An aspartate on a helix of the target, a YCII-related domain-containing protein, places a negative charge beside a largely nonpolar patch where helix meets sheet. This is the site where a nanobody (VHH) is modelled to bind. All structures and binding outcomes described here are computed, and none has been measured in an experiment.

Target sequence: MKYVLLFVDTEQFAADLEAMSPADRDRAFERVDAWMAEHAGVIRGGSKLQGPHTATTVRLDAPEPIVTDGPFVEGKEVVSGYLEVDVADLDEALRMVRGWPGCPVVEIRPLES

Starting nanobody: QVQLVESGGGLVQAGGSLRLSCAASGFISSFRVMAWYRQAPGKQRELVAAITNNGIATYADFVKGRFTISRGNAKNTVYLQMNSLSVEDTAVYYCATARNWWYLYRPPYWGQGTQVTVSS

Computed backbone of the complex, before any changes:
Amino acid sequence: MKYVLLFVDTEQFAADLEAMSPADRDRAFERVDAWMAEHAGVIRGGSKLQGPHTATTVRLDAPEPIVTDGPFVEGKEVVSGYLEVDVADLDEALRMVRGWPGCPVVEIRPLES
Amino acid sequence: QVQLVESGGGLVQAGGSLRLSCAASGFISSFRVMAWYRQAPGKQRELVAAITNNGIATYADFVKGRFTISRGNAKNTVYLQMNSLSVEDTAVYYCATARNWWYLYRPPYWGQGTQVTVSS
Repeated sequence: MKYVLLFVDTEQFAADLEAMSPADRDRAFERVDAWMAEHAGVIRGGSKLQGPHTATTVRLDAPEPIVTDGPFVEGKEVVSGYLEVDVADLDEALRMVRGWPGCPVVEIRPLES
Repeated sequence: QVQLVESGGGLVQAGGSLRLSCAASGFISSFRVMAWYRQAPGKQRELVAAITNNGIATYADFVKGRFTISRGNAKNTVYLQMNSLSVEDTAVYYCATARNWWYLYRPPYWGQGTQVTVSS
């Protein structure tokens, strides 16, 4: 079964990363790389995203398209990355995510088949 | 700008061995992951093995136990030791590099590839 994992940064997590020494930040990235390596057999694709200040939002439900700078929802939780995974079931996805060493929130969404 | 040059491909008998090499040059200081991919005719390019600058390695399920990825002393070179080769291993092998594991499935830099042909 295929799922998308949406990795969500909080304001506190972003602040904590900013406050880290370069050495602590490198160790944090290494833990993420190790987790990715451990689960490489089930990961089918994904990417890290740039910050929400780089987003462009287009609203197409008006007579003319409305284009704004920033994410579609201005909130304290922002999507910072995604992975597509192919696992047996939701329980396997939950076990995989339980070991995630990065951001504090992960949304698991099944792909339509 | 990053350049990647693969070498070591060729024709080998089934059951034989090859060692692939990849040298990276250019602006590589922020690139923590190097990897080998392969593409057989008519197939999608697929990950074979990857390694971090700290030596953490992983392998695709289909090559685990037969292939070994390693880094050279200067950390700008990666090797793939391929043992017990079979006809299904026939492909063009590509070296790739990325800033971190997030980007391995869409690496920004690729080599030209080196052909591996396994005869029965």

Numbering runs sequentially along each chain, without an antibody scheme. At the start, binder Arg32 in CDR1 forms a salt bridge with that aspartate, target Asp33. CDR2 lies along the same helix, while aromatic CDR3 residues reach from the helix to the strands. Each variant is made from, and compared with, the working design, meaning the best so far.

What does Arg32Lys do in CDR1?

Result: It is predicted to weaken binding. Arginine pairs with target Asp33 and rests against Phe29, whereas the lysine variant cannot be placed reliably. Keeping the positive charge is apparently not enough.

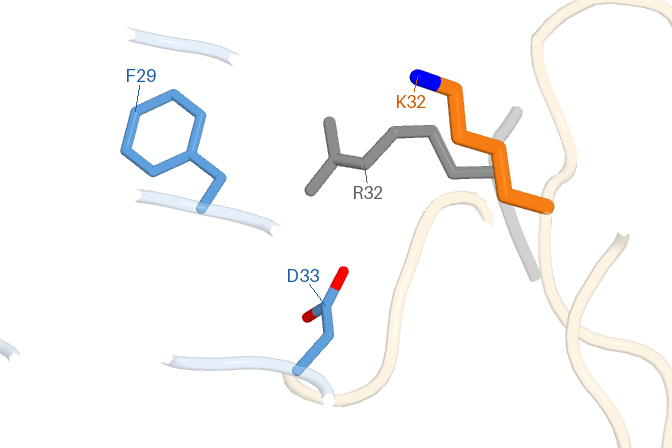
Arg32Lys, with the old side chain gray, the new one orange, and target Phe29 and Asp33 blue. Dashes in these pictures mark polar contacts in a single prediction; the discussion ignores those that don't recur across predictions.

How does Trp102Met fare in CDR3?

Result: It ranks worse. The tryptophan nestles among target Phe7, Met36, Ser47, Lys48, Gly81, Tyr82, Leu83 and Trp100. With methionine the pose is uncertain, suggesting that a slim, flexible chain cannot replace the broad ring.

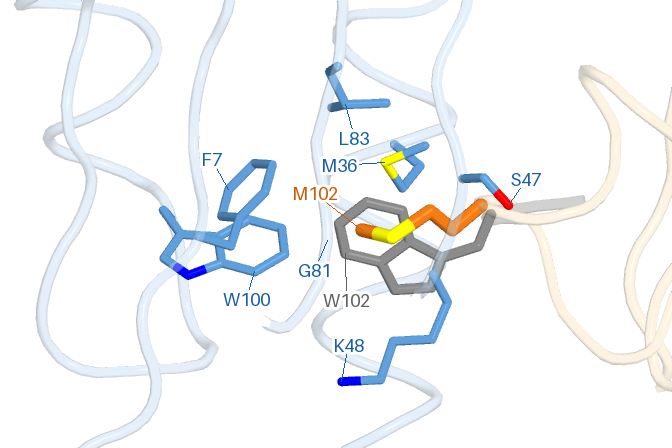
Trp102Met among target residues including Phe7, Met36, Leu83 and Trp100.

What about the neighbouring substitution, Tyr103Gln?

Result: The modelled interface improves, and Gln103 enters the working design. Tyrosine leans on target Lys48, while glutamine makes no lasting contact, so the contacts do not explain the gain.

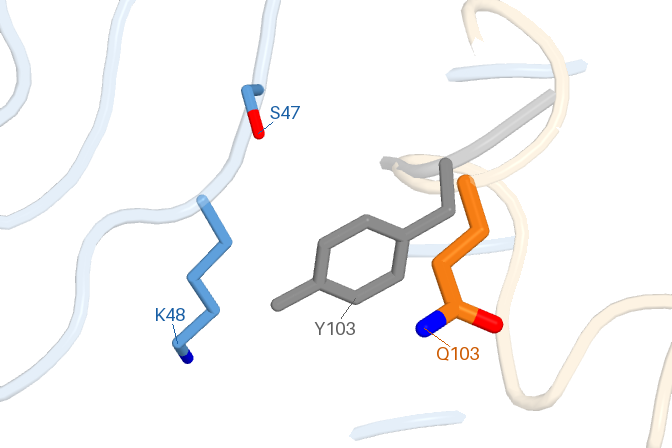
Tyr103Gln beside target Ser47 and Lys48.

What happens when Arg32Lys is paired with Asn53Thr in CDR2?

Result: The variant comes out far behind in the prediction. Beforehand, Arg32 pairs with target Asp33 and binder Asn53 has no stable partner on the target. No dependable pose emerges afterwards, leaving the structural cause unclear.

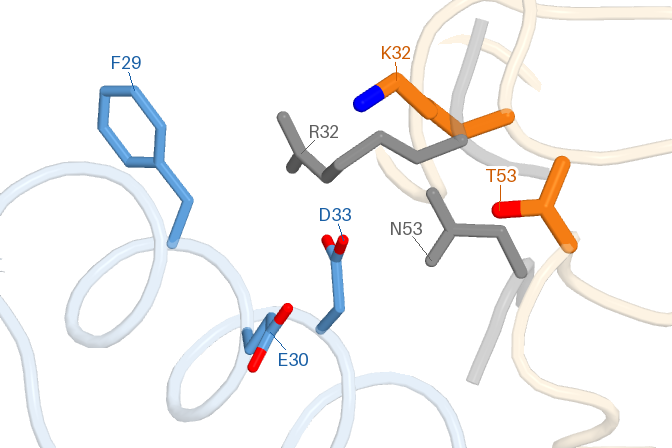
Arg32Lys and Asn53Thr with target Phe29, Glu30 and Asp33.

How does Arg32Tyr do alongside Asn100His in CDR3?

Result: The pair ranks far worse. Tyrosine cannot form arginine's salt bridge to target Asp33, a residue that binder Asn100 only grazes. The new pose is uncertain, and neither substitution can be blamed alone.

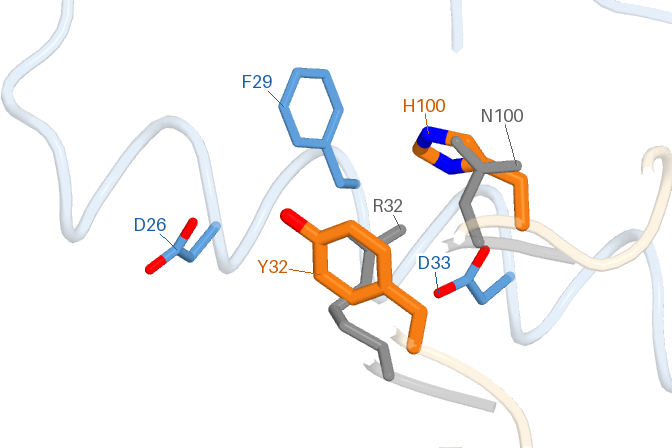
Arg32Tyr and Asn100His, laid onto the earlier design's pose, with target Asp26, Phe29 and Asp33.

What follows from Arg32Gln with Tyr105Gln?

Result: Binding is predicted to weaken greatly. In CDR3, Tyr105 lies against target Ile43 and Gly45, where glycine's lack of a side chain can let a flat ring approach the backbone. The glutamines remove both that ring and the charge facing target Asp33, and the variant has no reliable placement.

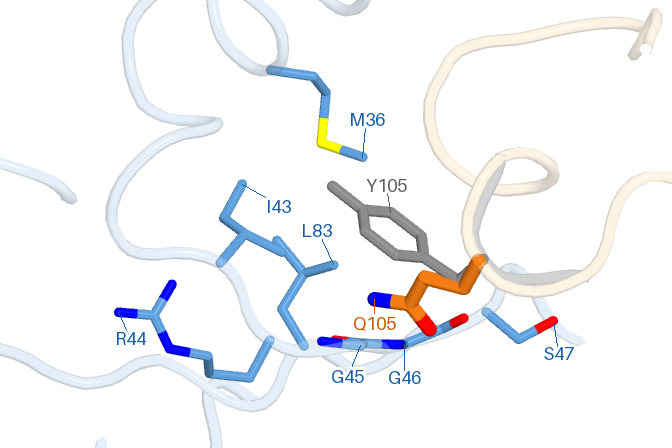
Tyr105Gln, laid onto the earlier design's pose, near target Ile43, Arg44 and Gly45.

And Arg32Phe with Tyr105Gly?

Result: This variant is far inferior by the score, and its pose is unresolved. Phenylalanine offers target Asp33 no charge, and glycine leaves no side chain to cover target Ile43 and Gly45. Either loss could contribute, as could a more flexible CDR3.

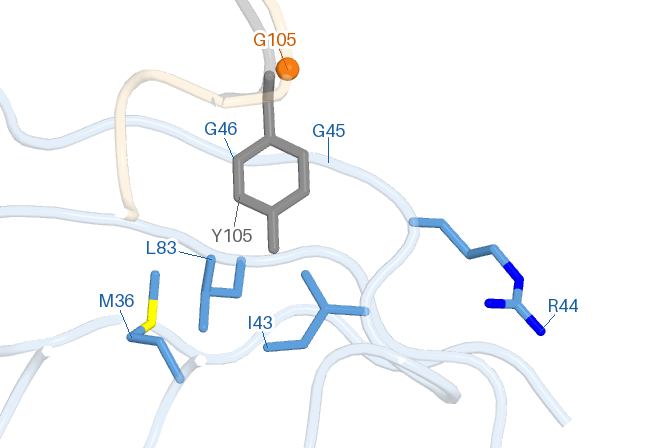
Tyr105Gly, laid onto the earlier design's pose, near target Ile43, Arg44 and Gly45.

What is the effect of Asn54Ser in CDR2 with Arg106Asn in CDR3?

Result: The pair is predicted to strengthen binding, and both substitutions are carried forward. Asn54, hydrogen-bonded to target Glu30 at the start, only brushes it by this stage, and the shorter serine makes that bond with it again. Meanwhile Arg106's hydrogen bond to target Ser47 disappears, with no steady contact from asparagine. The serine bond may help, but the two effects are not separated.

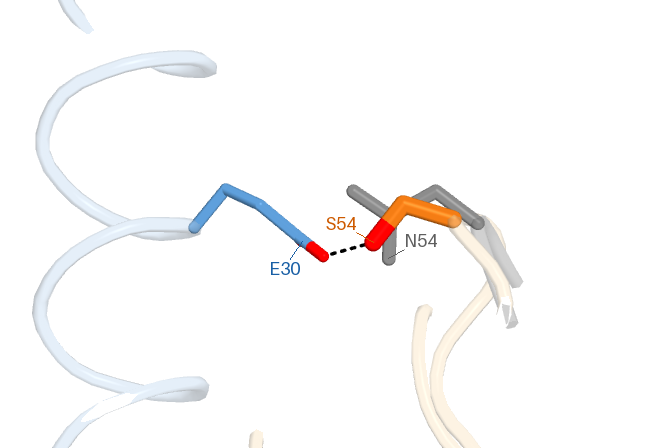
Asn54Ser beside target Glu30.

How do Ala57Thr in CDR2 and Trp101Leu in CDR3 fare together?

Result: The modelled interface deteriorates. Like tryptophan, Leu101 touches target Asp33, Met36 and Ala37, but its backbone no longer hydrogen-bonds to Asp33. Thr57 skims target Ala37, where alanine had no stable contact, and binder Ile56 now meets Asp33. These additions apparently do not compensate.

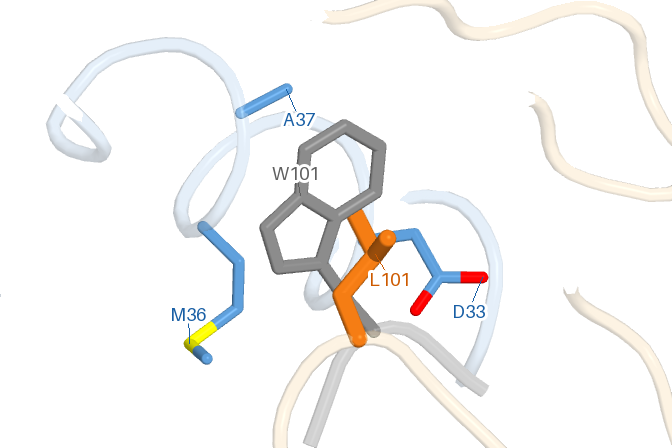
Trp101Leu against target Asp33, Met36 and Ala37.

What comes of Ser30Arg in CDR1 with Thr58Ala in CDR2?

Result: The variant comes out ahead in the prediction and becomes the working design. Binder position 30 has no persistent target contact before or after. At position 58, packing shifts from target Ala40 to Ala37. A small methyl group may suit this alanine-rich stretch of helix, though the credit cannot be assigned to it alone.

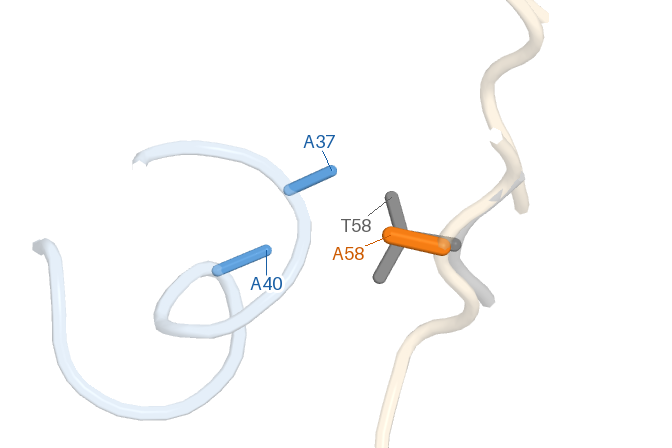
Thr58Ala beside target Ala37 and Ala40.

What if Arg32Lys is combined with Trp101Leu?

Result: The combination ranks worse. Lys32 loses the salt bridge to target Asp33 and finds no steady replacement. Leu101 stays against target Asp33 and Met36 but loses Ala37 and the backbone hydrogen bond. New contacts from binder Ile56, Asp61 and Tyr105 to target Asp33, Gly41 and Arg44, respectively, do not appear to make up the difference.

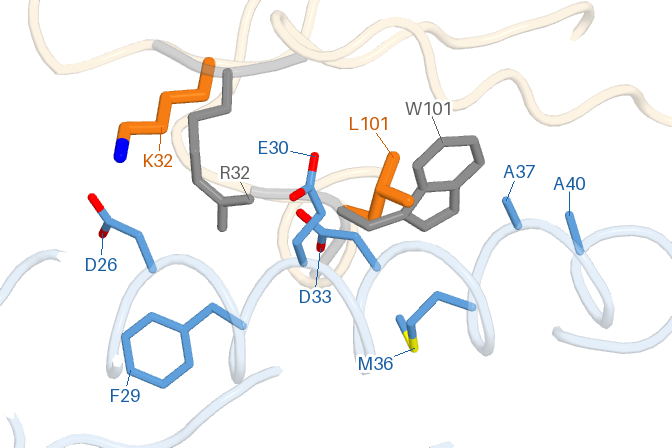
Trp101Leu and Arg32Lys with target residues including Phe29, Asp33, Met36 and Ala37.

What does Trp101Leu do alone?

Result: It is predicted to weaken binding sharply. Leucine still meets target Asp33, Met36 and Ala37, and binder Ile56 and Tyr105 gain contacts with target Asp33 and Arg44, respectively, but the backbone hydrogen bond is gone. With the substitution isolated, the loss belongs to position 101. The broad indole ring probably covers the helix and supports the loop better than leucine can.

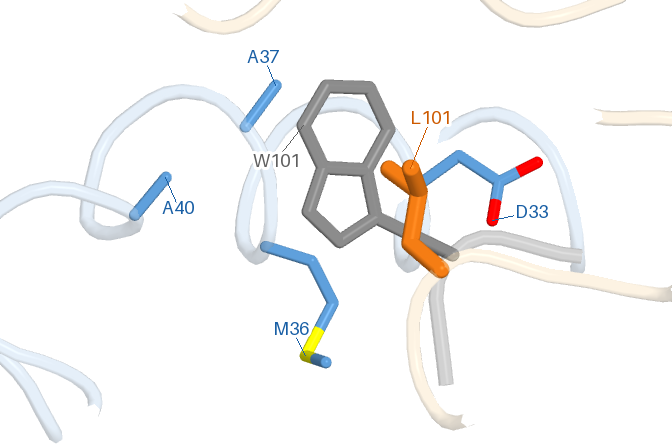
Trp101Leu with target Asp33, Met36, Ala37 and Ala40.

How does Asn53Ser compare?

Result: It ranks about the same and is not kept. Asparagine has no stable target contact, serine just reaches target Glu30, and binder Thr52 comes against target Asp33. These peripheral contacts seem to matter little.

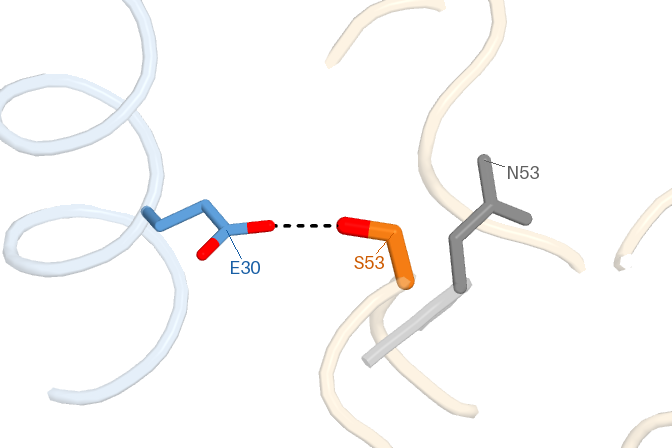
Asn53Ser near target Glu30.

What happens with Trp101Leu and Trp102Gln together?

Result: The modelled interface deteriorates severely. Leu101 keeps the backbone hydrogen bond here and touches target Asp33 and Met36, but loses Ala37. Gln102 retains target Met36 and Lys48 and adds Val32, while losing Phe7, Ser47, Gly81 and Leu83. The hydrogen bond is apparently insufficient without the packing of the two rings.

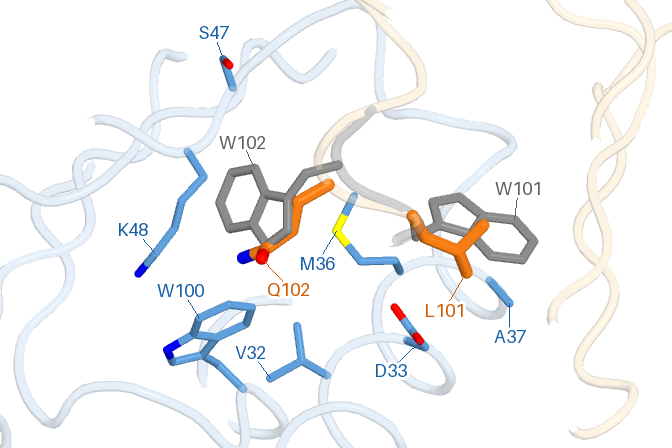
Trp102Gln and Trp101Leu with target residues including Val32, Asp33, Met36 and Lys48.

Where does Arg32Asn with Ser54Thr stand?

Result: It is roughly level in the prediction, and the working design stays. Asn32 gives up the salt bridge to target Asp33 without a lasting replacement, and Thr54 only grazes target Glu30 instead of hydrogen-bonding to it. The contacts do not explain this tolerance, which cautions against calling either polar interaction essential.

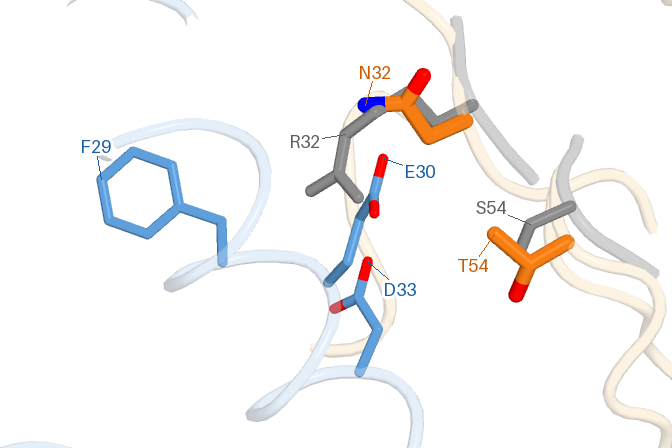
Arg32Asn and Ser54Thr with target Phe29, Glu30 and Asp33.

What do Ala58Leu and Tyr105Gln do as a pair?

Result: The pair is far inferior by the score, with no trustworthy pose. Leucine may crowd the spot where alanine meets target Ala37, and glutamine may cover target Ile43 and Gly45 less well than tyrosine. Their separate shares are unknown.

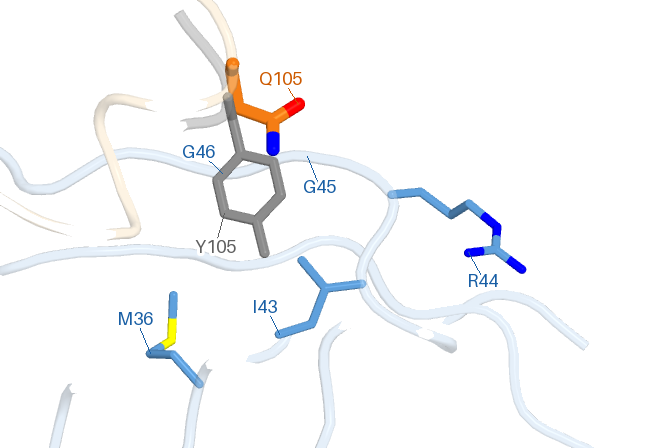
Tyr105Gln near target Met36, Ile43, Arg44, Gly45 and Gly46.

How does Trp101Ser with Trp102Arg fare?

Result: It ranks far worse and cannot be positioned with confidence. A small polar side chain replaces the ring lying on target Asp33, Met36 and Ala37, and a charged one replaces the ring reaching Phe7 and Leu83. Both seem poorly matched to this largely nonpolar surface.

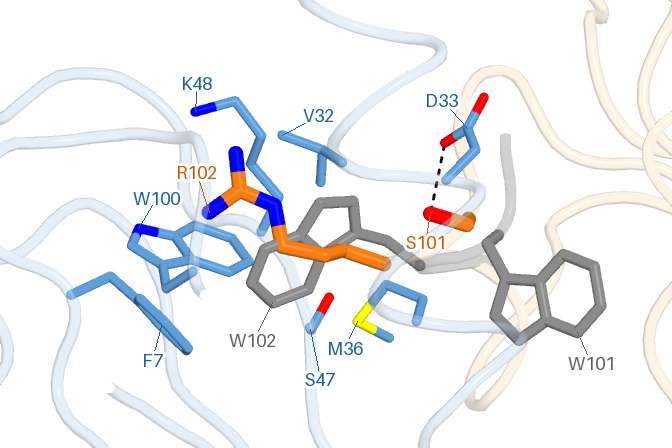
Trp102Arg and Trp101Ser with target residues including Phe7, Asp33, Met36 and Lys48.

The best design overall carries Ser30Arg, Asn54Ser, Thr58Ala, Tyr103Gln and Arg106Asn. It ranks far better than the start, and its interface is predicted with confidence.

Final nanobody: QVQLVESGGGLVQAGGSLRLSCAASGFISRFRVMAWYRQAPGKQRELVAAITNSGIAAYADFVKGRFTISRGNAKNTVYLQMNSLSVEDTAVYYCATARNWWQLYNPPYWGQGTQVTVSS

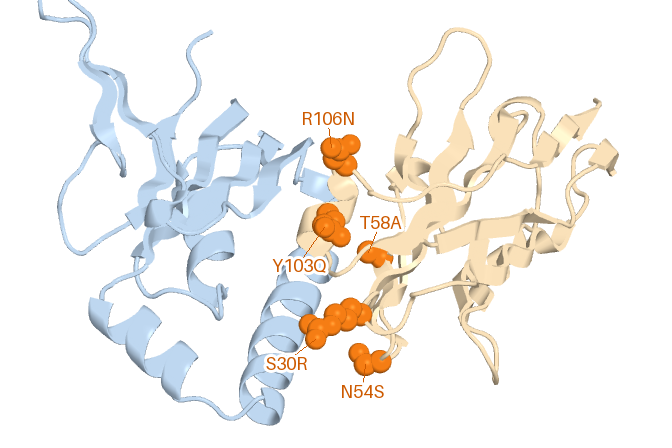
The final complex, with the target pale blue, the binder pale orange, and side chains that differ from the start as orange spheres.

Against this target, the predictions favor an interface carried by large aromatic side chains in CDR3. Binder Trp101 covers target Asp33, Met36 and Ala37, and binder Trp102 fits among target Phe7, Met36, Leu83 and the nearby strand residues. Binder Tyr105 over target Ile43 and Gly45 also looks worth keeping, although it is only ever replaced alongside another substitution. At binder position 103, by contrast, glutamine is preferred to tyrosine.

Along the helix, the favored design sets binder Arg32 opposite target Asp33, a small hydrogen-bonding Ser54 at target Glu30, and a compact Ala58 against target Ala37. These preferences are less firm, since Ser54 and Ala58 each arrive with a partner substitution and Asn32 with Thr54 does about as well. The predictions argue against lysine at binder position 32, against trading either CDR3 tryptophan at 101 and 102 for the aliphatic or polar side chains tried, and, more tentatively, against added bulk at 58 or loss of the ring at 105.